Client: The target is the ribonuclease P protein component from a Clostridiales bacterium: MLKTTQTLRWNYEFSRVYKRGKFATGRYLSVHCFKRSPSLKHNQTRIPIDIVRVGFTNGHGRRTAVARNRAKRLLRAAFSVYEPSVKKGYDIVFLMKATVDLPTYQEVEKELGRHLSKLDLLIDGE

The starting nanobody, numbered sequentially along its chain, is: DVQLQASGGGSVQAGGSLRLSCVASQNIIDRMMMGWYRQVPGSQRERVALIVARFSSLAGSVEGRFTISRDNAKNSIYLQMNNLKPEDSAVYYCRAIRGESYWGQGTQVTVSS

Folding the sequences together gives this model.
């Protein structure tokens, strides 16, 4: 990950993204985003506005640790190719939907990019 | 620094086709967001197409007529323009984004009725 990318660590941070943010969803995964205010803090420390923070998770029903870890790995790998183009100042959660079979990397990468574009999270500099 | 060289513009009658090419100076376009933009004098630049990783999109006004593609081996992106209309006449620019934005020089497309 880039130095300007951090991971979300606390359950309340994920909950905030889900409850107060926007989302895009498709066949394999959803993306949720929350734009941080400049005043947002964790443990009295201001969260920098010039970073993006990300979390990778599974939907309900993915039962084995192996499958859950593979799903997170697919999301992380797909995010890495978009990461240089992702806007700063957001908390973003990537959720792999529970299915019988995990999608291919190519399917994840394509759908993840579509969601980022729909949520206006890609830097296009206009 | 990434330098971009756009080419393939020209004059064509309505209904015709052109293919624009944009060659990057370095083998890194697979890691950048790339796009095509166009500008008519007196107007803001309009995004025509975007490609990043396996995701691509086209502006609604050109969807179904234009196609964006990338060839990482040739370090290039392309804009295939079919069924051209007079309103497609503009200077076309390619762009690469990786934190900063890099622009190619424009290439003129002129479509006569």
């Amino acid at each position: 990950m880039l130095k300007t990318t951090q991971t979300l660590r606390w359950n309340y941070e994920f909950s905030r993204v889900y409850k107060r943010g926007k989302f895009a969803t498709g066949r394999y995964l959803s993306v949720h985003c929350f734009k941080r205010s400049p005043s947002l803090k964790h443990n009295q420390t201001r969260i920098p506005i010039d970073i993006v923070r990300v979390g990778f998770t599974n939907g309900h029903g993915r039962r084995t640790a192996v499958a859950r870890n593979r799903a997170k790995r697919l999301l992380r790998a797909a995010f890495s190719v978009y990461e240089p183009s992702v806007k700063k100042g957001y908390d973003i959660v990537f959720l792999m939907k529970a299915t019988v079979d995990l999608p291919t990397y190519q399917e994840v990468e394509k759908e993840l990019g579509r969601h980022l574009s729909k949520l206006d999270l890609l830097i296009d500099g206009e | 620094d990434v330098q971009l060289q756009a080419s393939g513009g020209g004059s064509v009658q309505a209904g015709g086709s052109l293919r624009l090419s944009c060659v990057a100076s370095q083998n890194i376009i697979d890691r950048m967001m790339m796009g095509w933009y166009r500008q008519v004098p007196g107007s803001q630049r309009e995004r025509v197409a975007l490609i990043v990783a396996r995701f691509s999109s086209l502006a609604g006004s050109v969807e179904g007529r234009f196609t964006i593609s990338r060839d990482n081996a040739k370090n290039s992106i392309y804009l295939q323009m079919n069924n051209l209309k007079p309103e497609d006449s503009a200077v076309y620019y390619c762009r690469a984004i990786r934190g900063e934005s890099y622009w190619g020089q424009g290439t003129q497309v002129t479509v006569s009725s």

Consultant: Every structure here is computed rather than measured, as is every verdict on whether a mutation helps binding, harms it or leaves it alone.

Client: What does V52Y/F55W do in the binder's CDR2?

Consultant: The modelled interaction gets far weaker. The binder's V52 and F55 both rest against target Y82, with F55 also covering G113, R114 and S117. The variant has no reliable placement on the target. Enlarging both side chains may crowd Y82, but their effects cannot be separated.

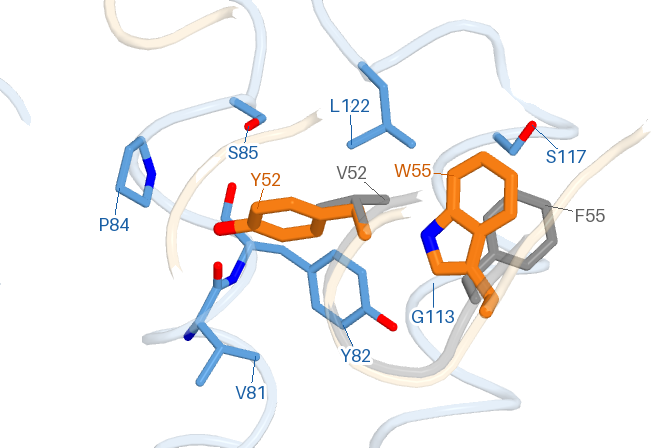
V52Y/F55W laid onto the earlier pose near target Y82, G113 and S117, with old side chains gray, new ones orange and target residues blue. Dashes in these pictures mark polar contacts in a single prediction; the description keeps to bonds found in a majority of the models.

Client: How about R31Y/R95Y, in CDR1 and CDR3?

Consultant: That ranks far worse. Binder R31 has no steady partner in the starting design, while R95 hydrogen-bonds to the backbone of target D124 and G125. The variant's position is too uncertain to show what either tyrosine does.

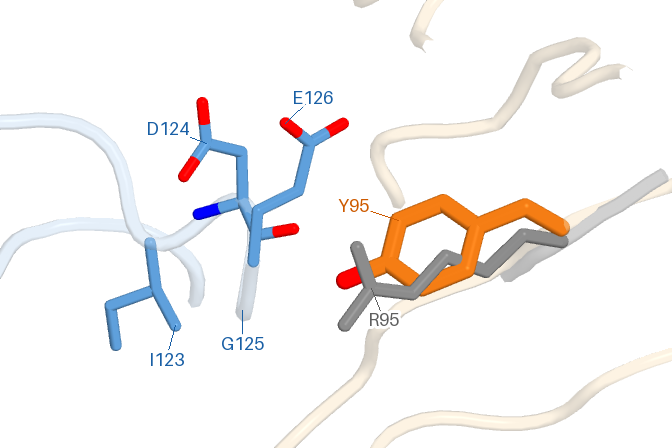
R95Y laid onto the earlier pose beside target I123 to E126.

Client: And R54Y/F55N, in CDR2?

Consultant: Again the modelled interaction is much weaker, with no dependable pose. Binder R54 lies against target Q106, E109 and K110, holding E109 through a salt bridge and a backbone hydrogen bond. Tyrosine lacks that positive charge, and asparagine lacks F55's broad nonpolar face; either loss could matter.

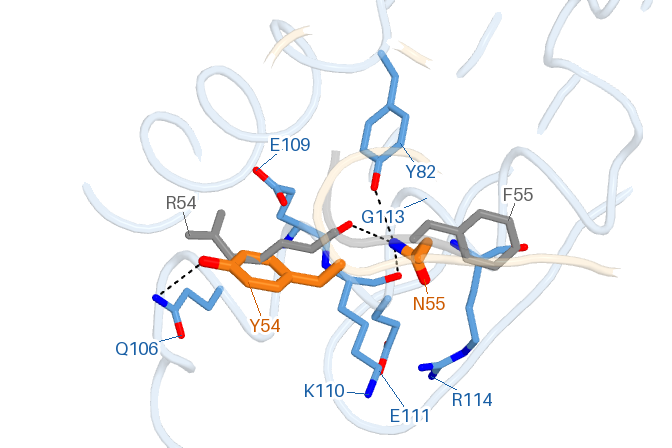
R54Y/F55N near target Y82, Q106, E109 and R114.

Client: What comes of V52S/A53G/I97T?

Consultant: It ranks far worse and finds no clear docking position. In CDR2, binder V52 touches target Y82, and A53 touches V81, Y82 and E109; in CDR3, I97 meets I123 and D124. Each mutation removes nonpolar surface, perhaps too much in combination.

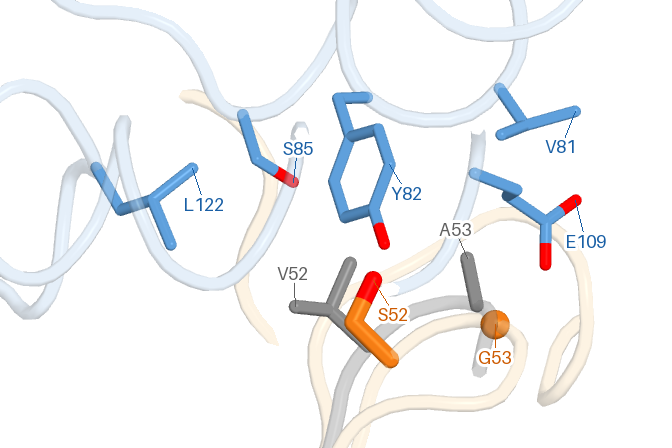
V52S/A53G laid onto the earlier pose near target V81, Y82 and E109.

Client: What about R54K/F55L/G99A?

Consultant: The modelled interaction weakens sharply, leaving the pose uncertain. Lysine keeps the charge that pairs with target E109 but loses arginine's flat hydrogen-bonding head, and leucine offers less surface than phenylalanine. Binder G99, in CDR3, only grazes target P84. Similar chemistry is not enough in this combination.

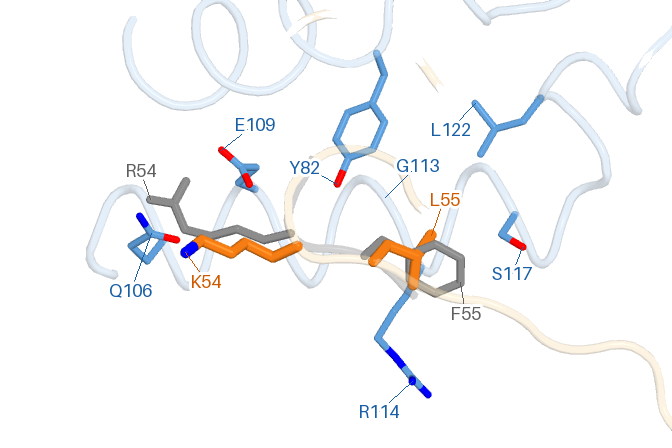
R54K/F55L near target Y82, E109, G113 and R114.

Client: How does F55E/R98I fare?

Consultant: It ranks far worse, without a trustworthy pose. Binder R98, in CDR3, only brushes target P84, so I suspect F55E more: it puts a charge where a nonpolar ring lies against target Y82 and G113.

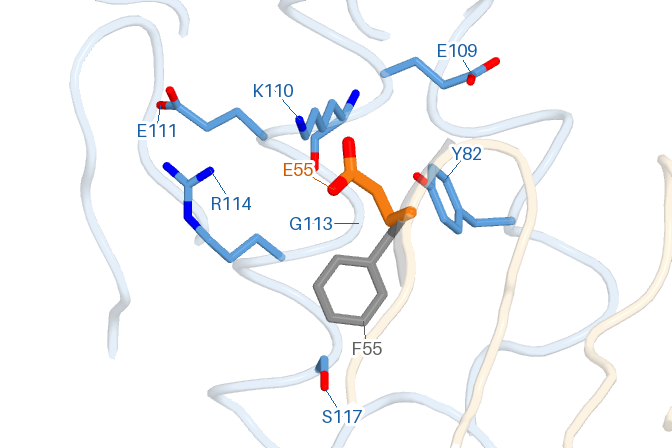
F55E laid onto the earlier pose near target Y82, G113, R114 and S117.

Client: Suppose CDR2 carries V52E/A53Y/R54H.

Consultant: The modelled interaction is far weaker, and the binder does not settle on the target. The mutations put an acid beside target Y82, a large ring in alanine's place near V81, and a mostly neutral histidine opposite E109. Any of these could be responsible.

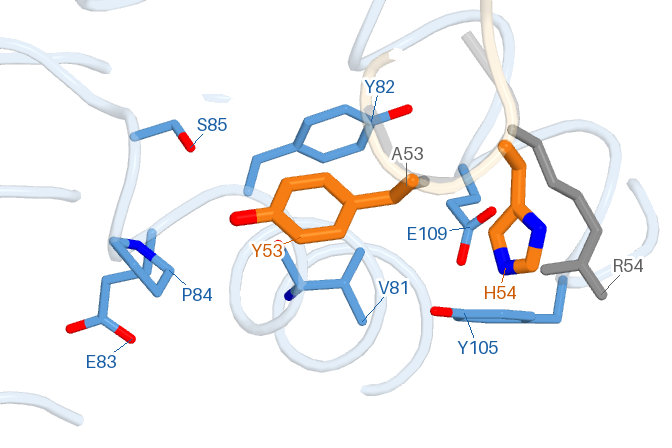
A53Y/R54H laid onto the earlier pose near target V81, Y82 and E109.

Client: And A53L/R54K?

Consultant: This also ranks far worse, with no credible pose. Binder A53 already meets target V81, Y82 and E109, so leucine may not have room. Lysine may also fit E109 less well than arginine does.

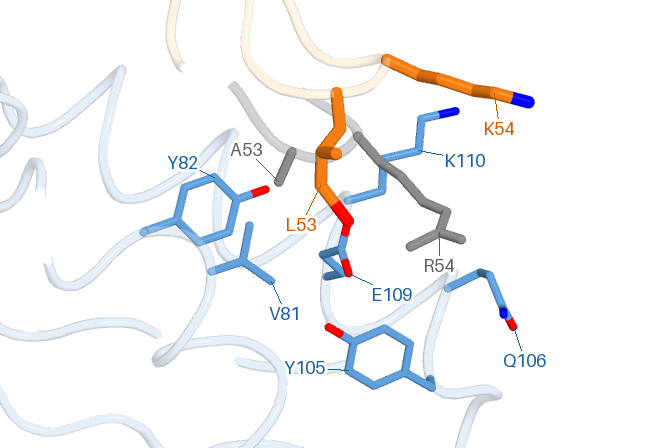
A53L/R54K near target V81, Y82, Q106 and E109.

Client: What happens with F55L/R95K?

Consultant: The modelled interaction becomes much weaker. The binder gives up the ring against target Y82 and the arginine bonded to the backbone of D124 and G125. With no reliable pose, I cannot say what the replacements manage.

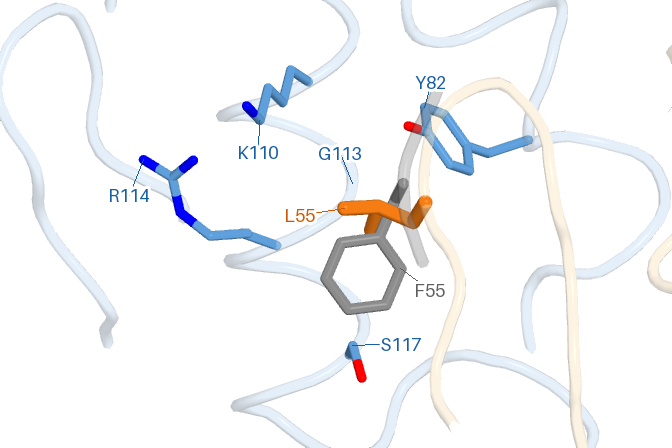
F55L near target Y82, G113, R114 and S117.

Client: Where does R54D/R98Y land?

Consultant: It ranks worse, and its placement is uncertain. Aspartate turns the binder's attraction to target E109 into a likely repulsion. That seems a better explanation than the change at binder position 98, which hardly reaches target P84.

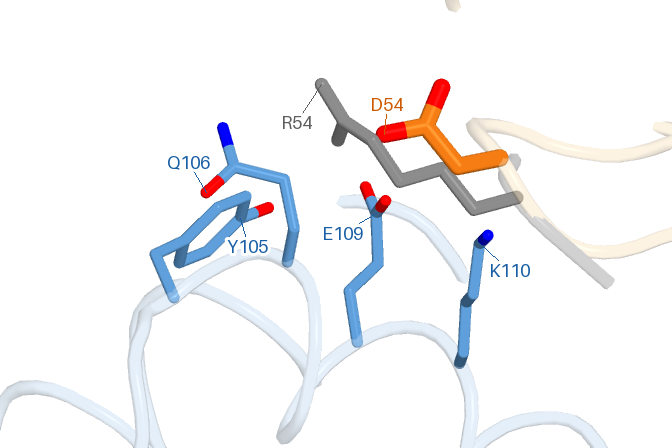
R54D near target Q106, E109 and K110.

Client: What about R54V/F55Y?

Consultant: The modelled interaction gets far weaker, with no settled pose. Tyrosine preserves the binder's ring, whereas valine has neither the charge for target E109 nor arginine's reach along Q106 and K110, making it the likelier cause. The starting nanobody remains the working design.

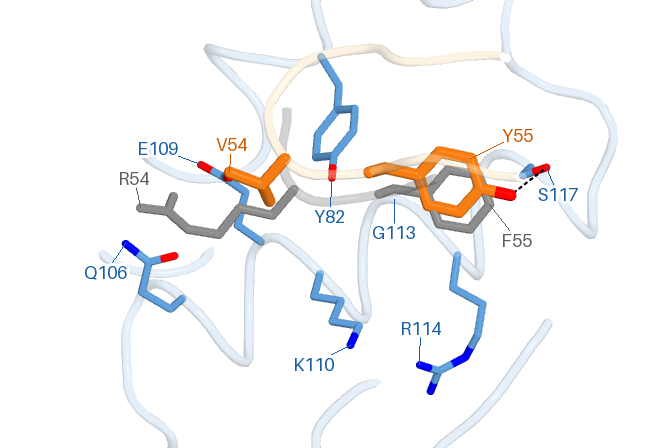
R54V/F55Y near target Y82, E109, K110 and S117.

Client: What does V52I/R95F/I97Y do?

Consultant: It ranks far better and becomes the working design. Binder I52 keeps the contact with target Y82. F95 lies against target G125 in place of arginine's backbone hydrogen bonds, and Y97 keeps I123 while exchanging D124 for S85.

Nearby, the binder's framework Y37 trades its bond to the backbone of target D124 for bonds to that residue's side chain and the G125 backbone, and also rests on G125. Binder A53 loses target V81. Glycine leaves its backbone exposed, so flat rings may suit this end of the target, though the gain belongs to the mutations together. R95Y fared badly alongside R31Y, so a ring alone is no guarantee.

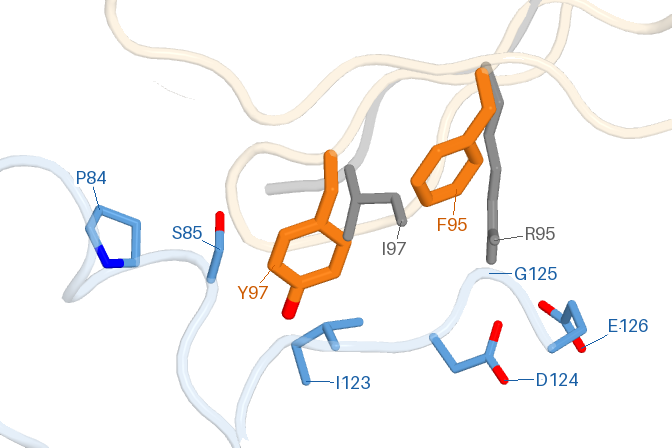
R95F/I97Y near target S85, I123, D124 and G125.

Client: From there, how does R31L/F55Y/S57A compare?

Consultant: The modelled interaction is essentially unchanged, so the working design stays. Binder Y55 keeps phenylalanine's contacts and adds a hydrogen bond to target S117. L31 and A57, the latter in CDR2, lose faint contacts with target V81 and S117, while binder A53 and R98 pick up V81 and P84. Small gains and losses may cancel. Tyrosine looks acceptable at 55, which adds to the suspicion about R54V earlier.

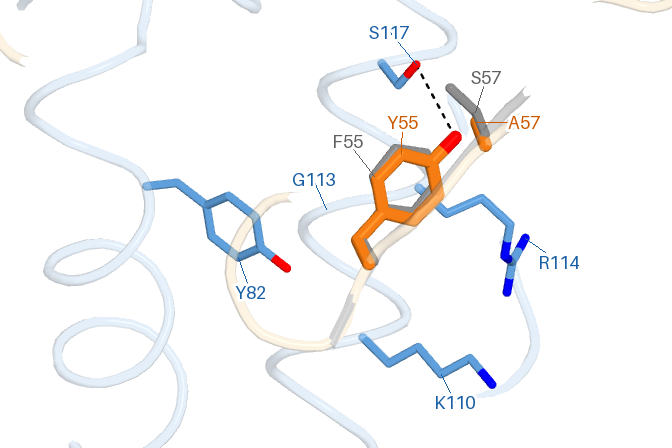
F55Y/S57A near target Y82, G113, R114 and S117.

Client: And M33Q/S101D?

Consultant: That ranks far worse, and the pose becomes unreliable. Binder M33, in CDR1, sits against target S85 and I123, where a polar amide may fit poorly. S101, in CDR3, skims target G125, so aspartate would bring negative charge toward the acidic D124 and E126.

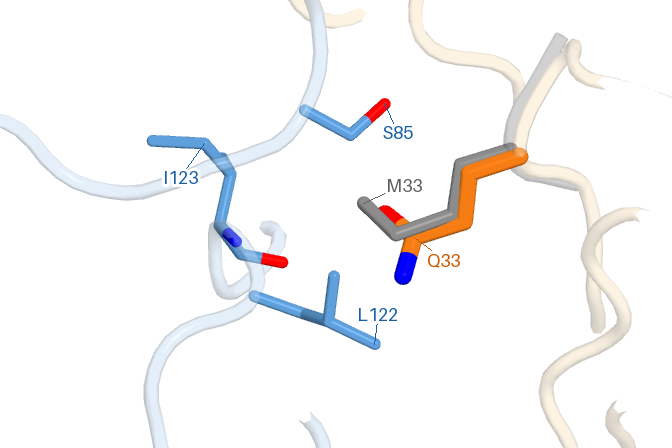
M33Q laid onto the earlier pose near target S85, L122 and I123.

Client: What if the pair is R98Y/S101D?

Consultant: The modelled interaction is again far weaker, with no dependable pose. Binder R98 has no steady contact to lose. S101D is common to this round and the previous one, which suggests, without proving, that an acid near the target's tail is unwelcome.

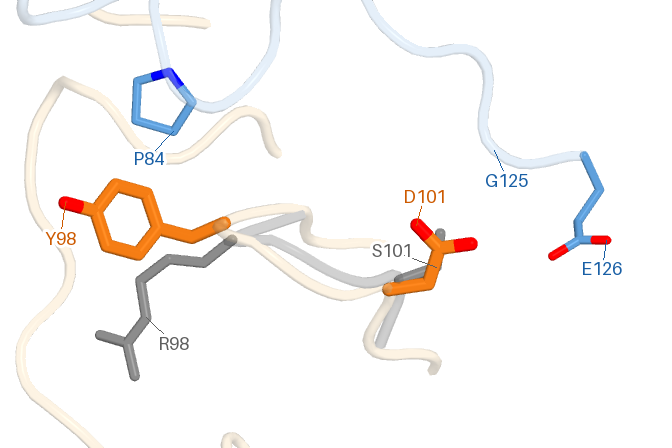
R98Y/S101D laid onto the earlier pose near target P84, G125 and E126.

Client: How about S57E/R98Y?

Consultant: The modelled interaction gets stronger, and this becomes the working design. Binder E57 hydrogen-bonds to target S117, which serine only grazed, and Y98 rests on target P84. Glutamate's extra reach and a ring against proline could both help. R98Y is evidently tolerable here, pointing further toward S101D as the previous round's problem.

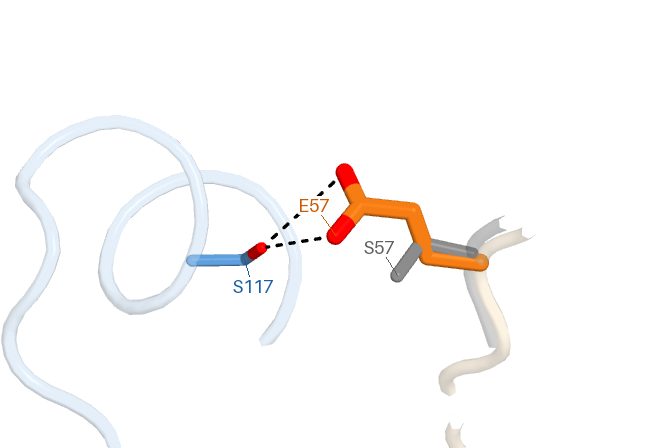
S57E beside target S117.

Client: What comes of R31L/F55L?

Consultant: It ranks worse and is not kept. Binder L31 touches target V81, as R31 now does. L55 retains target Y82, G113 and R114 but no longer reaches S117, although binder A53 gains contact with Y82. R31L was harmless in the combination containing F55Y, so losing the ring seems the likelier cost, though the working design has since changed.

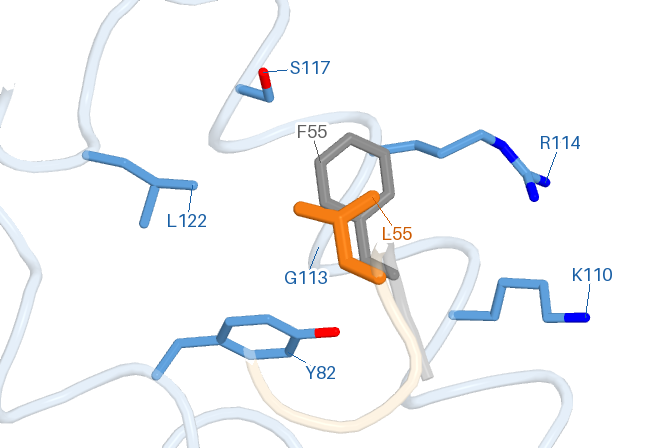
F55L near target Y82, G113, R114 and S117.

Client: And A53G/Y98I?

Consultant: This ranks better and is carried forward as the working design. Both positions actually touch less: binder G53 only brushes target V81 and E109, where alanine rested on E109, and I98 only brushes P84. The gains lie elsewhere. Binder I52 reaches target L122, R54 lies against K110, and framework R47 hydrogen-bonds to the backbone of I123.

The smaller side chains may let the binder seat itself differently. Both appeared in poorly ranked combinations on the starting design, so their value probably depends on the residues around them.

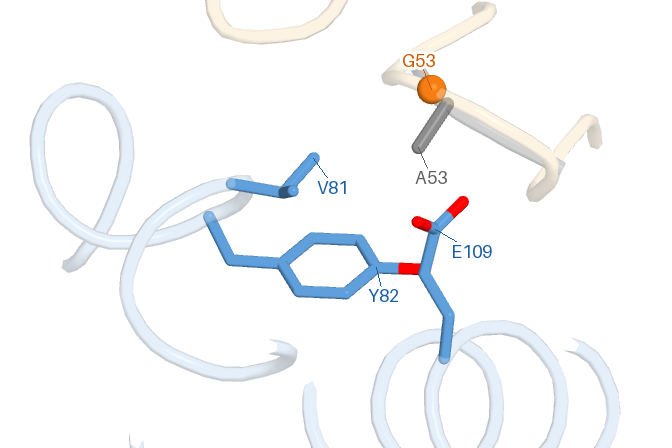
A53G near target V81, Y82 and E109.

Client: What does R54T/F95L do?

Consultant: The modelled interaction weakens, so the working design stands. Binder T54 still hydrogen-bonds to target E109, but the salt bridge and the contacts with Q106 and K110 are gone. L95 still touches target G125, and binder S101 gains a bond to its backbone, yet framework Y37 and W103 no longer rest on it. Binder R31 also loses target V81. Both ends of the interface appear to loosen, so neither mutation takes sole blame.

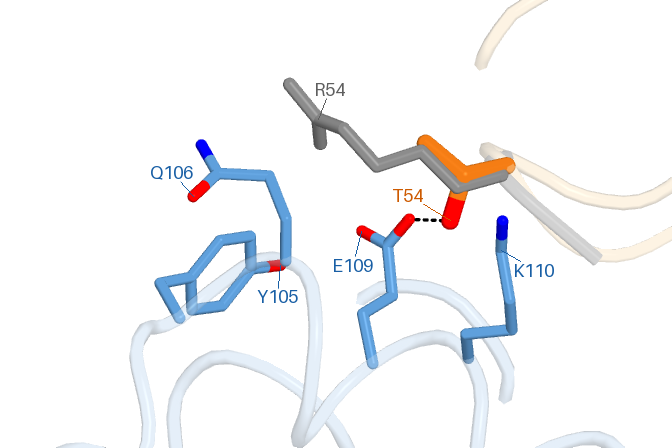
R54T near target Q106, E109 and K110.

Client: Which design is best overall?

Consultant: The one carrying V52I/A53G/S57E/R95F/I97Y/R98I relative to the start. It ranks far better than the starting nanobody, and its interface is predicted with confidence.

Its sequence is: DVQLQASGGGSVQAGGSLRLSCVASQNIIDRMMMGWYRQVPGSQRERVALIIGRFSELAGSVEGRFTISRDNAKNSIYLQMNNLKPEDSAVYYCFAYIGESYWGQGTQVTVSS

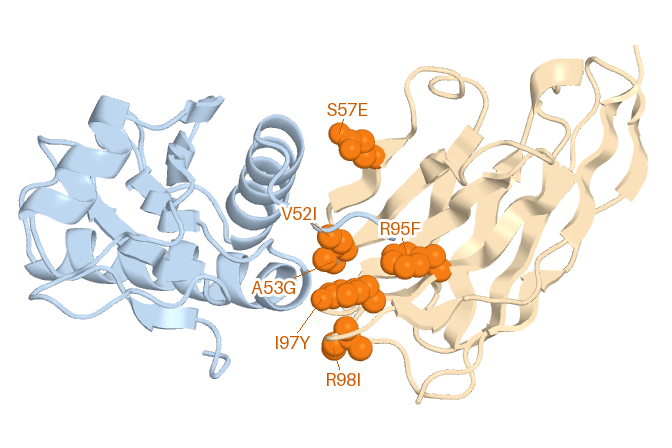
The whole final complex, with the target pale blue, the binder pale orange and side chains that differ from the start as orange spheres.

Client: So what does this target want from a binder?

Consultant: On the target's helices, the predictions favor a long, positive side chain at binder position 54, pairing with target E109 and lying along Q106 and K110. Every variant replacing this arginine ranks worse, even with lysine, though each carries other mutations too. Position 55 favors phenylalanine or tyrosine across target Y82, G113, R114 and S117. Around them, the best design has isoleucine at 52 against target Y82 and L122, glycine at 53, and glutamate at 57 bonding to S117.

At the target's tail, the predictions favor nonpolar and aromatic surfaces: binder M33 and Y97 against target S85 and I123, and F95 with framework Y37 and W103 against G125. Binder Y37 and R47 add hydrogen bonds to the target backbone. Binder R31 is also worth keeping, since in the best design it forms a salt bridge with target E83, bonds to the S80 backbone and touches V81 and P84. Position 98 accepts tyrosine or isoleucine.

The predictions argue against bulk at 53, tyrosine or polar residues at 52, losing the ring at 55, and an acid at 54 or 101. Each of those cautions rests on combined mutations, and whether any of these designs really binds is unknown.